Worked Problems in Binder Design: A Minibinder for a DUF4142 Domain-Containing Protein

The target is a DUF4142 domain-containing protein from Streptosporangiaceae.

Target sequence: MSPRVPFAEVTTAAAIVLPVLAGGSPAAARLDASERDRTFLIQAHQDDLGGIAAGKLARDRGQDPDVRSIGSTMVADHSELDTVVKSTANALGVSLPSEPSAEQKAGRDRLNGLSGTTFDRAWVEAMIQDHHTALELGAREVQQGSSKQVKDLARSSAPVIRNHLNRLLQAQRRLNAAG

Starting design, a minibinder of 94 residues: DEELEELEELLEEALLNPQVAIIEFIVHYDDDDDDDDDDIVTVIVTYIDGTTTEYEFPLDDDFFDVVADVLNAYIGKLTSITKEANGLTVRLEQ

Folding the sequences together gives this model.
Amino acid sequence: MSPRVPFAEVTTAAAIVLPVLAGGSPAAARLDASERDRTFLIQAHQDDLGGIAAGKLARDRGQDPDVRSIGSTMVADHSELDTVVKSTANALGVSLPSEPSAEQKAGRDRLNGLSGTTFDRAWVEAMIQDHHTALELGAREVQQGSSKQVKDLARSSAPVIRNHLNRLLQAQRRLNAAG
Amino acid sequence: DEELEELEELLEEALLNPQVAIIEFIVHYDDDDDDDDDDIVTVIVTYIDGTTTEYEFPLDDDFFDVVADVLNAYIGKLTSITKEANGLTVRLEQ
């Protein structure tokens, strides 16, 4: 009897009247993301949008095969991560911006002006910095967040981000040695 | 496109079917092929009785946007969405 589920059912068939301030049902509690949790979800979403855009750029314009391959992986992984971020934000009533940050857009614009090996090296360097920043964001959420759901998302994202970072560092070493 | 419309229809049908327990998305990369054989996503629907059906889609740039939109439209039917190493696992309320 699947559709009568309660929790998302929201409606309160429980009929136990909880205080309004509390709207004190478990559903109301899920709407109380902390400021840290909101910051994580918003920035993780923008990081995913930026990572998808940057991944497409490397996939389509990278000269080095590893740069292209890492780009393709980033498109899929960040799209999948963003699916979880969007669902978590939806469940907690957190609004997400529709665009990457202005800084992320500026970074992409700089890369658009480059080609060949110059593009490859600049892209890898930029992505290394972005992934370090993303790991720091996740670590702050794990330490300081309030929502178990958001902290679990941060924890599960870290290995994905670390895998990208390891491949980027390997590509950077190879590109520098060819240099 | 038509394949993304087929994906959307598949997912909506699965999410509205009370016999469906799990939907899995598994991404397959084909980077060693100079051919433009594009990457693919296998979608596996597992029913409560343990049987499965399997579908294959090209990894379109909009694939996971469609997935996210559909899952969010039916979020009350889900118990979890989990990022796997190469995909997603979606578990449905029973």

Every structure and binding effect below is computed rather than measured, and any of them could be mistaken.

The starting design is the current lead. Suppose it takes the paired change D61E/N72R, with position 61 in a loop and position 72 in helix 2 of the binder. Does the prediction improve?

Result: Predicted affinity is much lower, and the starting design stays the lead. In the lead, the binder's Asp61 packs against the target's Lys56 and forms a salt bridge with its Arg59, while the binder's Asn72 hydrogen-bonds to the target's Ser87 and Asn90. The variant has no reliably placed complex, so its new contacts cannot be read. Glu61 keeps the negative charge on a longer side chain, whereas Arg72 replaces a small polar group with a large charged one. Either could be disruptive, and the pair does not show which matters more.

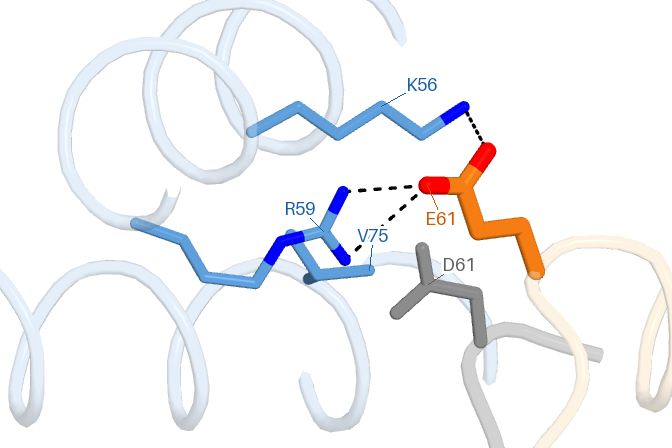
Close-up of D61E, with the old side chain in gray, the new one in orange, and the target's Lys56, Arg59 and Val75 in blue. The close-ups each come from a single predicted structure, whose polar contacts are dashed; the discussion ignores those that don't recur across predictions.

Next, the current lead receives D65E/A68L, two changes in helix 2. One lengthens an acidic side chain and the other enlarges a small nonpolar one. What happens to binding?

Result: This variant is predicted to bind much worse, so the lead is unchanged. Beforehand, the binder's Asp65 only grazes the target's Lys86, and the binder's Ala68 packs against the target's Thr83. Once again the model cannot settle on a pose, which leaves the new contacts unknown. Leu68 may be too bulky beside Thr83, but that is an inference, and the effect of Glu65 is not separated from it.

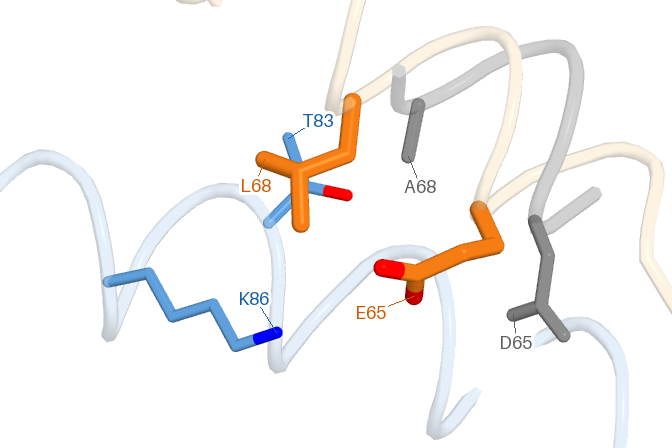
Close-up of the A68L and D65E changes, with the target's Thr83 and Lys86.

Now consider F64R/L88R, which puts arginine at a helix 2 position and at a strand 5 position. Both original side chains are nonpolar. Is the variant favored?

Result: It is strongly disfavored by the calculation, and the starting design remains the lead. The binder's Phe64 had packed on the target's Ser79 and Glu80, and its Leu88 on the target's Glu80 and Thr83. With two arginines, no trustworthy arrangement of the complex emerges. A likely reason is the loss of two nonpolar side chains from the interface, though the pair cannot say which loss costs more.

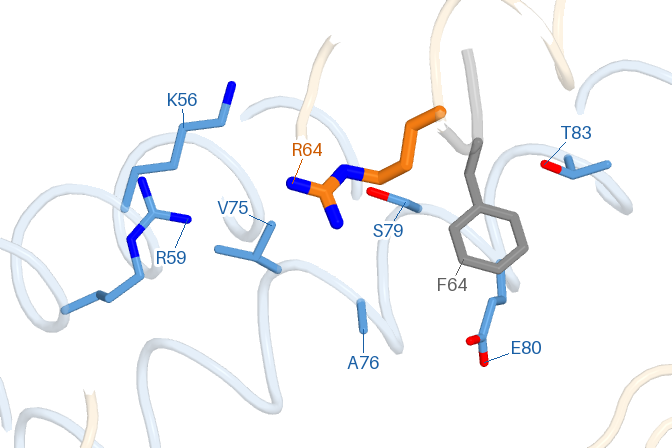
Close-up of F64R, with the variant laid onto the earlier design's pose and the target's Lys56, Arg59, Val75, Ala76, Ser79, Glu80 and Thr83 shown.

The variant L59R/E93F changes two loop positions of the current lead, adding a positive charge at one and an aromatic ring at the other. Does it gain or lose?

Result: The pair is predicted to diminish binding, plainly though not drastically, and it is not carried forward. The binder's Leu59 had made only slight contact with the target's Ala76; its replacement, Arg59, lies near the target's own Arg59. The binder's Glu93 had no steady contact, while Phe93 packs on the target's Val20. The pose shifts, adding hydrogen bonds from the binder's Asp36, Thr79 and Ile81 to the target's Ser72, Leu18 and Ile16, respectively. Lys83 of the binder no longer packs on the target's Val160. Repulsion between the two arginines may outweigh the gains, but the changes were not tested apart.

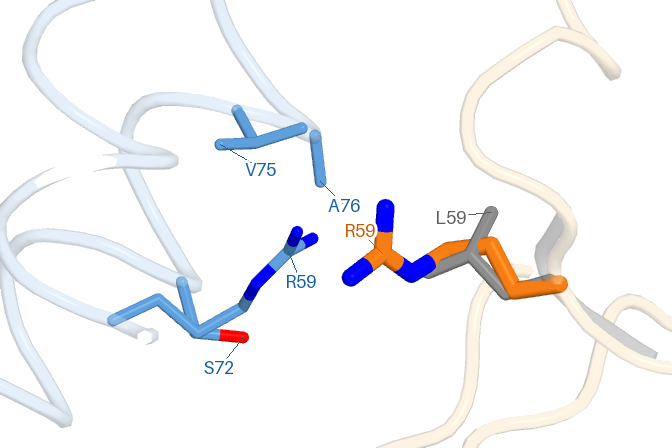
Close-up of L59R, with the old binder laid onto the new pose and the target's Arg59, Ser72, Val75 and Ala76 shown.

A single change comes next: V27R, in strand 1, where a nonpolar side chain becomes a long, positively charged one. How does the current lead respond?

Result: Predicted affinity is higher, and the V27R variant becomes the current lead. The binder's Val27 had only brushed the target's Ala76 and Glu80. Arg27 packs on both and forms salt bridges with the target's Asp77 and Glu80. The pose also moves: the binder's Asn72 now packs on the target's Asn90, while its Tyr29 loses its packing on the target's Thr73. The simplest inference is that a positive charge suits this acidic patch.

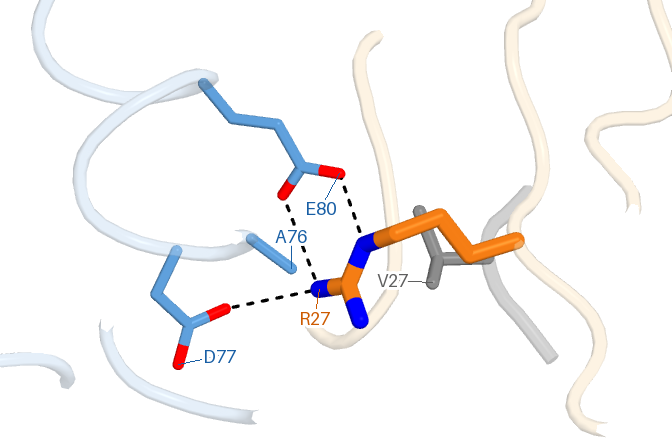
Close-up of V27R, with the target's Ala76, Asp77 and Glu80.

With Arg27 in place, the current lead is given D36V/L88I. Position 36 is in a loop; position 88, in strand 5, swaps one branched nonpolar side chain for another. Better or worse?

Result: The variant is expected to enhance affinity, and it takes over as the current lead with both changes. Neither Asp36 nor Val36 makes steady contact with the target. Ile88 keeps the packing of Leu88 on the target's Glu80 and Thr83 and adds Val84. In the shifted pose, the backbone of the binder's Phe64 hydrogen-bonds to the target's Thr83, and the binder's Ile81 packs on the target's Val84 and Ser87. Some packing disappears from the binder's Arg27, Asp61 and Lys83. The added nonpolar contact may help, but the contribution of each change remains unresolved.

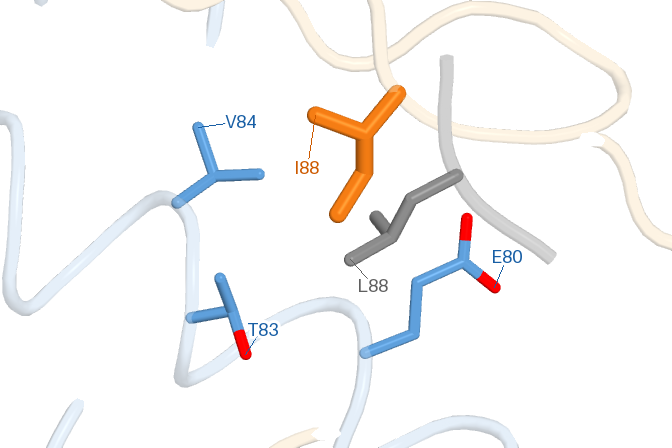
Close-up of L88I, with the target's Glu80, Thr83 and Val84.

What if the lead's loop residue Asp34 loses its charge through D34N?

Result: Predicted affinity is essentially unchanged, and the lead stays in place. Asp34 touches the target's Ser69 only lightly, and Asn34 has no steady contact. The pose shifts somewhat. With so little contact to lose, a neutral outcome is unsurprising.

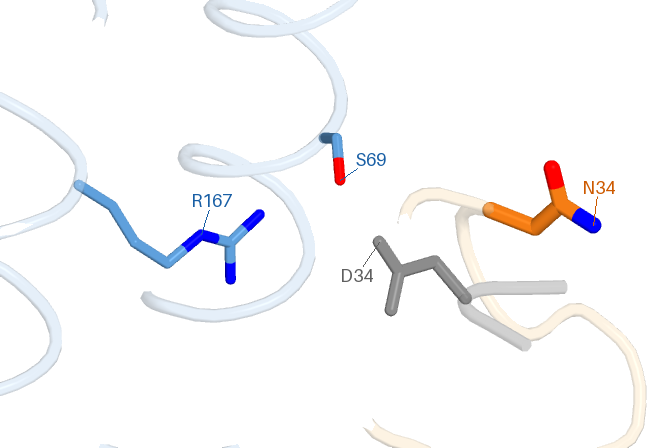
Close-up of D34N, with the target's Ser69 and Arg167.

F64W exchanges one aromatic side chain in helix 2 for a larger one. Does the extra size matter to the current lead?

Result: The calculation favors neither version, so the lead is kept. Trp64 retains the packing of Phe64 on the target's Ser79 and Glu80, along with the backbone hydrogen bond to the target's Thr83, and it also packs on Thr83. Meanwhile, the binder's Asn72 loses its hydrogen bond to the target's Ser87. The gain and the loss may roughly cancel.

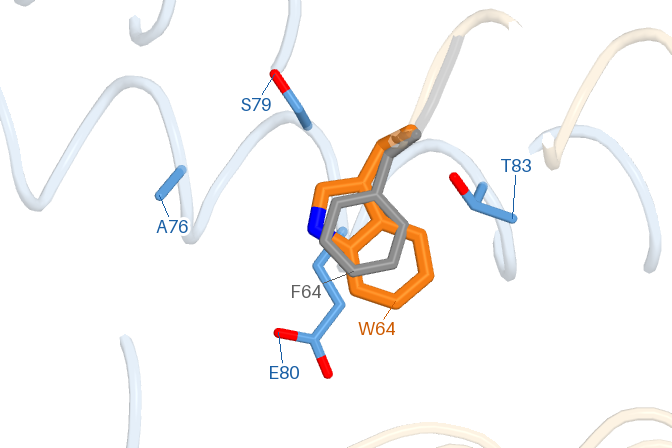
Close-up of F64W, with the old binder laid onto the new pose and the target's Ala76, Ser79, Glu80 and Thr83 shown.

Back in strand 5, I88Y replaces the current lead's aliphatic side chain with a larger aromatic one that carries a hydroxyl group. What is the effect?

Result: This change is predicted to reduce binding severely, and Ile88 stays. Tyr88 packs on the same target residues as Ile88 did: Glu80, Thr83 and Val84. Elsewhere, the binder's Asn72 loses its hydrogen bond to the target's Asn90, and its Lys83 no longer packs on the target's Glu80. Tyrosine's bulk may fit poorly here, but the contacts alone do not account for so large a drop.

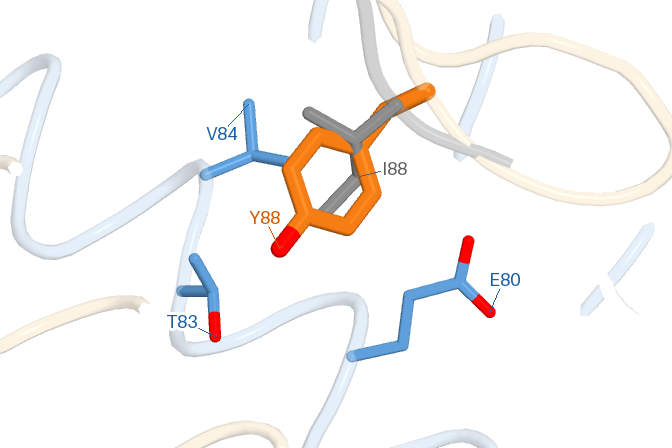
Close-up of I88Y, with the target's Glu80, Thr83 and Val84.

In I75A, a helix 2 side chain of the current lead is cut down to a single methyl group. How much does binding depend on it?

Result: Hardly at all by this prediction: affinity comes out about the same, and the lead does not change. Ile75 packs on the target's Ser87 and Asn90, while Ala75 only skims Asn90. The binder's Asn72 also loses its hydrogen bond to Ser87 as the pose shifts. The contacts do not explain why these losses cost so little.

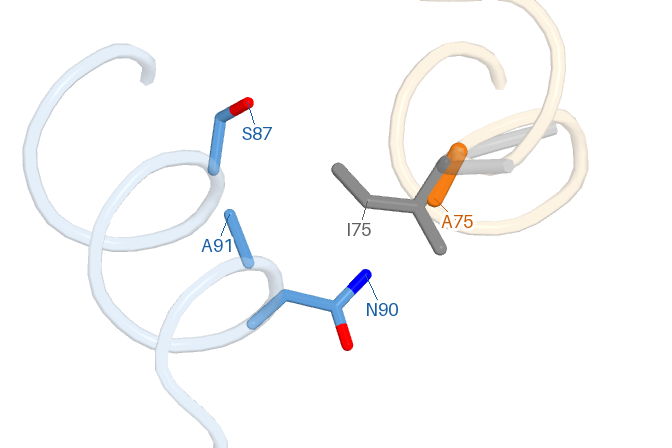
Close-up of I75A, with the target's Ser87, Asn90 and Ala91.

I81V makes a smaller trim, in strand 4 of the current lead. Does it alter the prediction?

Result: No clear difference appears, and the lead holds. Val81 packs on the target's Val84 and Ser87, just as Ile81 does. In the shifted pose, the binder's Asn72 loses its hydrogen bond to Ser87, and its Ile75 loses packing on that same residue. The similar size and nonpolar character of the two side chains probably explain the small effect.

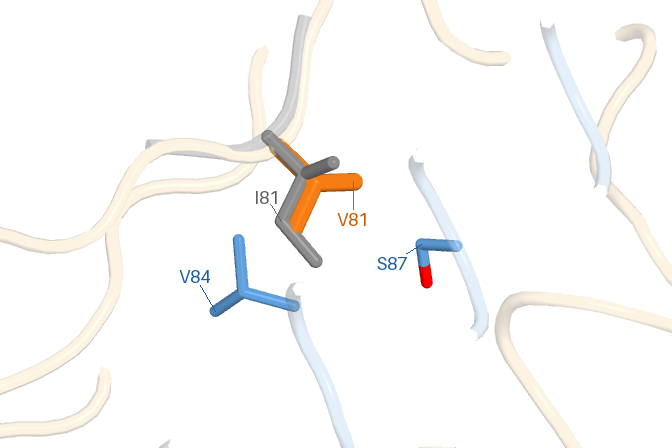
Close-up of I81V, with the old binder laid onto the new pose and the target's Val84 and Ser87 shown.

Turn to strand 3, where T53E gives the current lead an extra negative charge. Does the target notice?

Result: Binding is predicted to be about equal, so the lead is retained. Neither Thr53 nor Glu53 has steady contact with the target, which fits the lack of effect.

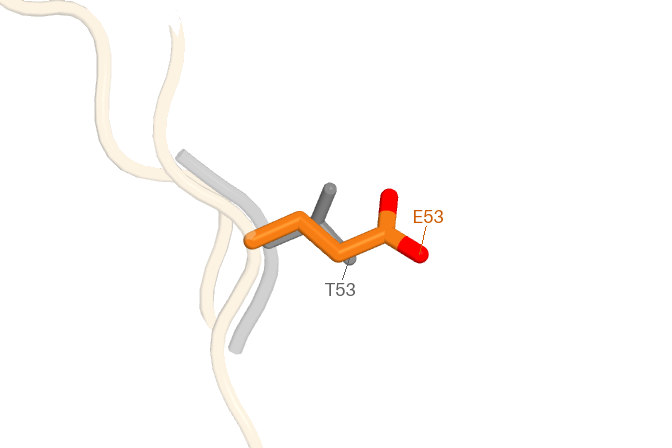
Close-up of T53E, where no target residue is close enough to be drawn.

The variant A68T/I88Y combines a small polar side chain in helix 2 with tyrosine in strand 5. How does the pair compare with the current lead?

Result: It is predicted to bind far worse, and the lead is unaffected. Thr68 hydrogen-bonds to the target's Thr83 and packs on its Lys86, where Ala68 had packed on Thr83. Tyr88 again touches the target's Glu80, Thr83 and Val84. A backbone hydrogen bond from the binder's Gly87 to Glu80 appears, but contacts from the binder's Asn72, Ile75 and Lys83 are lost. Since I88Y alone also scores far worse, tyrosine is the likelier cause. Thr68 does not rescue it, and its own effect is not isolated.

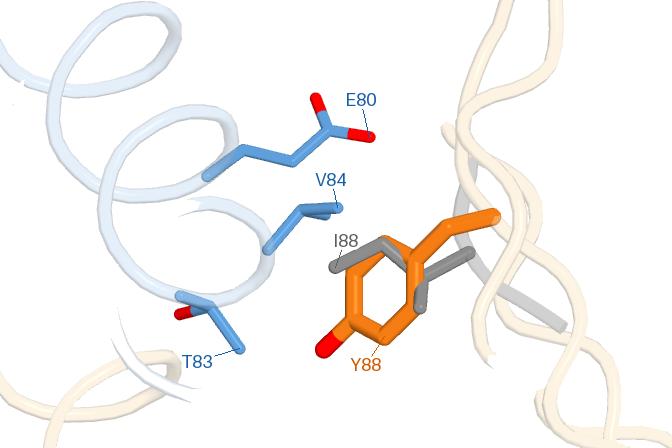
Close-up of I88Y in the A68T/I88Y variant, with the target's Glu80, Thr83 and Val84.

F64W returns, now joined by K83L, which swaps a charged strand 4 side chain for a nonpolar one. Is F64W/K83L an advance on the current lead?

Result: Predicted affinity is nearly the same, and the lead remains. Trp64 makes the contacts it made alone. Lys83 forms a salt bridge with the target's Glu80 and packs on its Glu80, Leu81, Val84 and Ser156. Leu83 gives up the salt bridge but keeps that packing, adds Leu153, and gains a backbone hydrogen bond to Ser156. The extra nonpolar contact may offset the lost charge pairing, at least alongside Trp64.

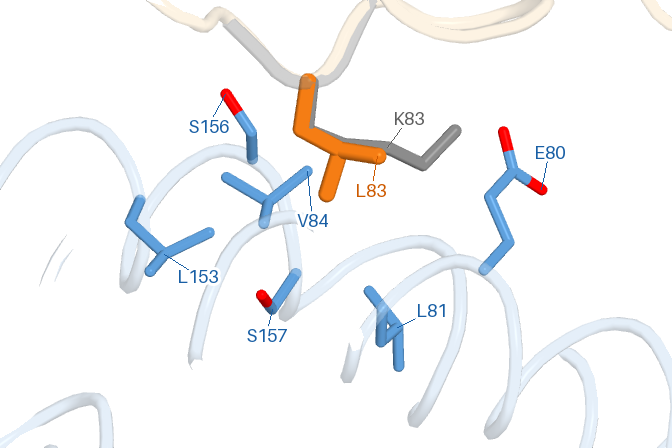
Close-up of K83L, with the old binder laid onto the new pose and the target's Glu80, Leu81, Val84, Leu153, Ser156 and Ser157 shown.

Finally, K83R keeps the positive charge at that strand 4 position but changes the side chain that carries it. Is the swap neutral?

Result: It is not; the variant is predicted to bind worse, and Lys83 is kept. Arg83 retains the salt bridge with the target's Glu80 and the packing on Leu81, and its side chain hydrogen-bonds to the backbone of Ser156. It loses the packing on Glu80, Val84 and Ser156. That lost packing may be the cost, which would fit the tolerance of Leu83.

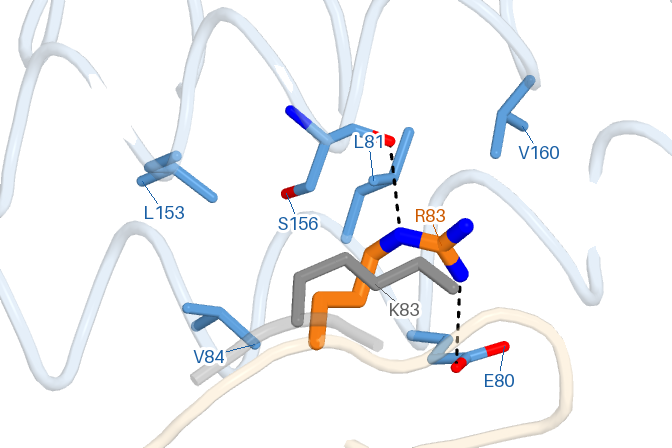
Close-up of K83R, with the target's Glu80, Leu81, Val84, Leu153, Ser156 and Val160.

The best design overall is therefore the lead carrying V27R, D36V and L88I, with a predicted affinity much higher than that of the starting design.

Final design: DEELEELEELLEEALLNPQVAIIEFIRHYDDDDDDVDDDIVTVIVTYIDGTTTEYEFPLDDDFFDVVADVLNAYIGKLTSITKEANGITVRLEQ

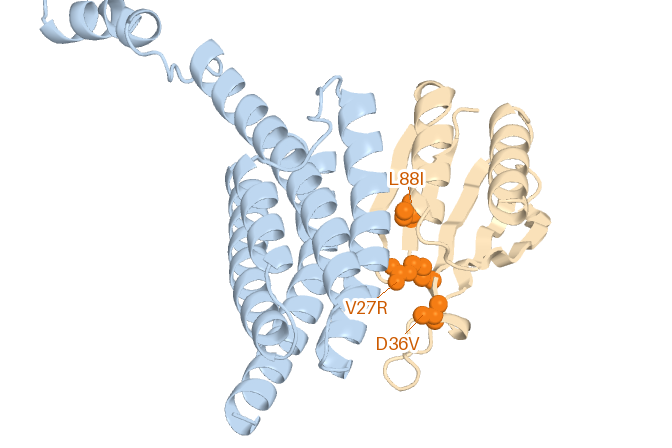
The whole final complex, with the target in pale blue, the binder in pale orange, and the side chains that differ from the start as orange spheres.

What does this target want from a binder? The predictions favor a positive charge at binder position 27, facing the target's Asp77 and Glu80; this is the clearest single gain. At position 88, they favor a branched aliphatic side chain against Glu80, Thr83 and Val84. Isoleucine is in the best design, although its benefit over leucine was never separated from D36V, and tyrosine is best avoided. Position 83 needs good packing near Leu81, Val84 and Ser156: lysine serves well, leucine is tolerated alongside Trp64, and arginine is disfavored.

At position 64, an aromatic side chain suits the surface around Ser79, Glu80 and Thr83, and either phenylalanine or tryptophan will do. Positions 75 and 81 contribute nonpolar contacts but tolerate trimming. Asp61, paired with the target's Arg59, and Asn72, bonded to Ser87 and Asn90, are sensible to keep, as is the small Ala68, though changes at these three were tested only in pairs. Arginine at position 59, near the target's Arg59, looks risky for the same reason of like charge, with the same caveat about pairing. Changes at positions 34 and 53, which have little or no contact, are predicted to matter little.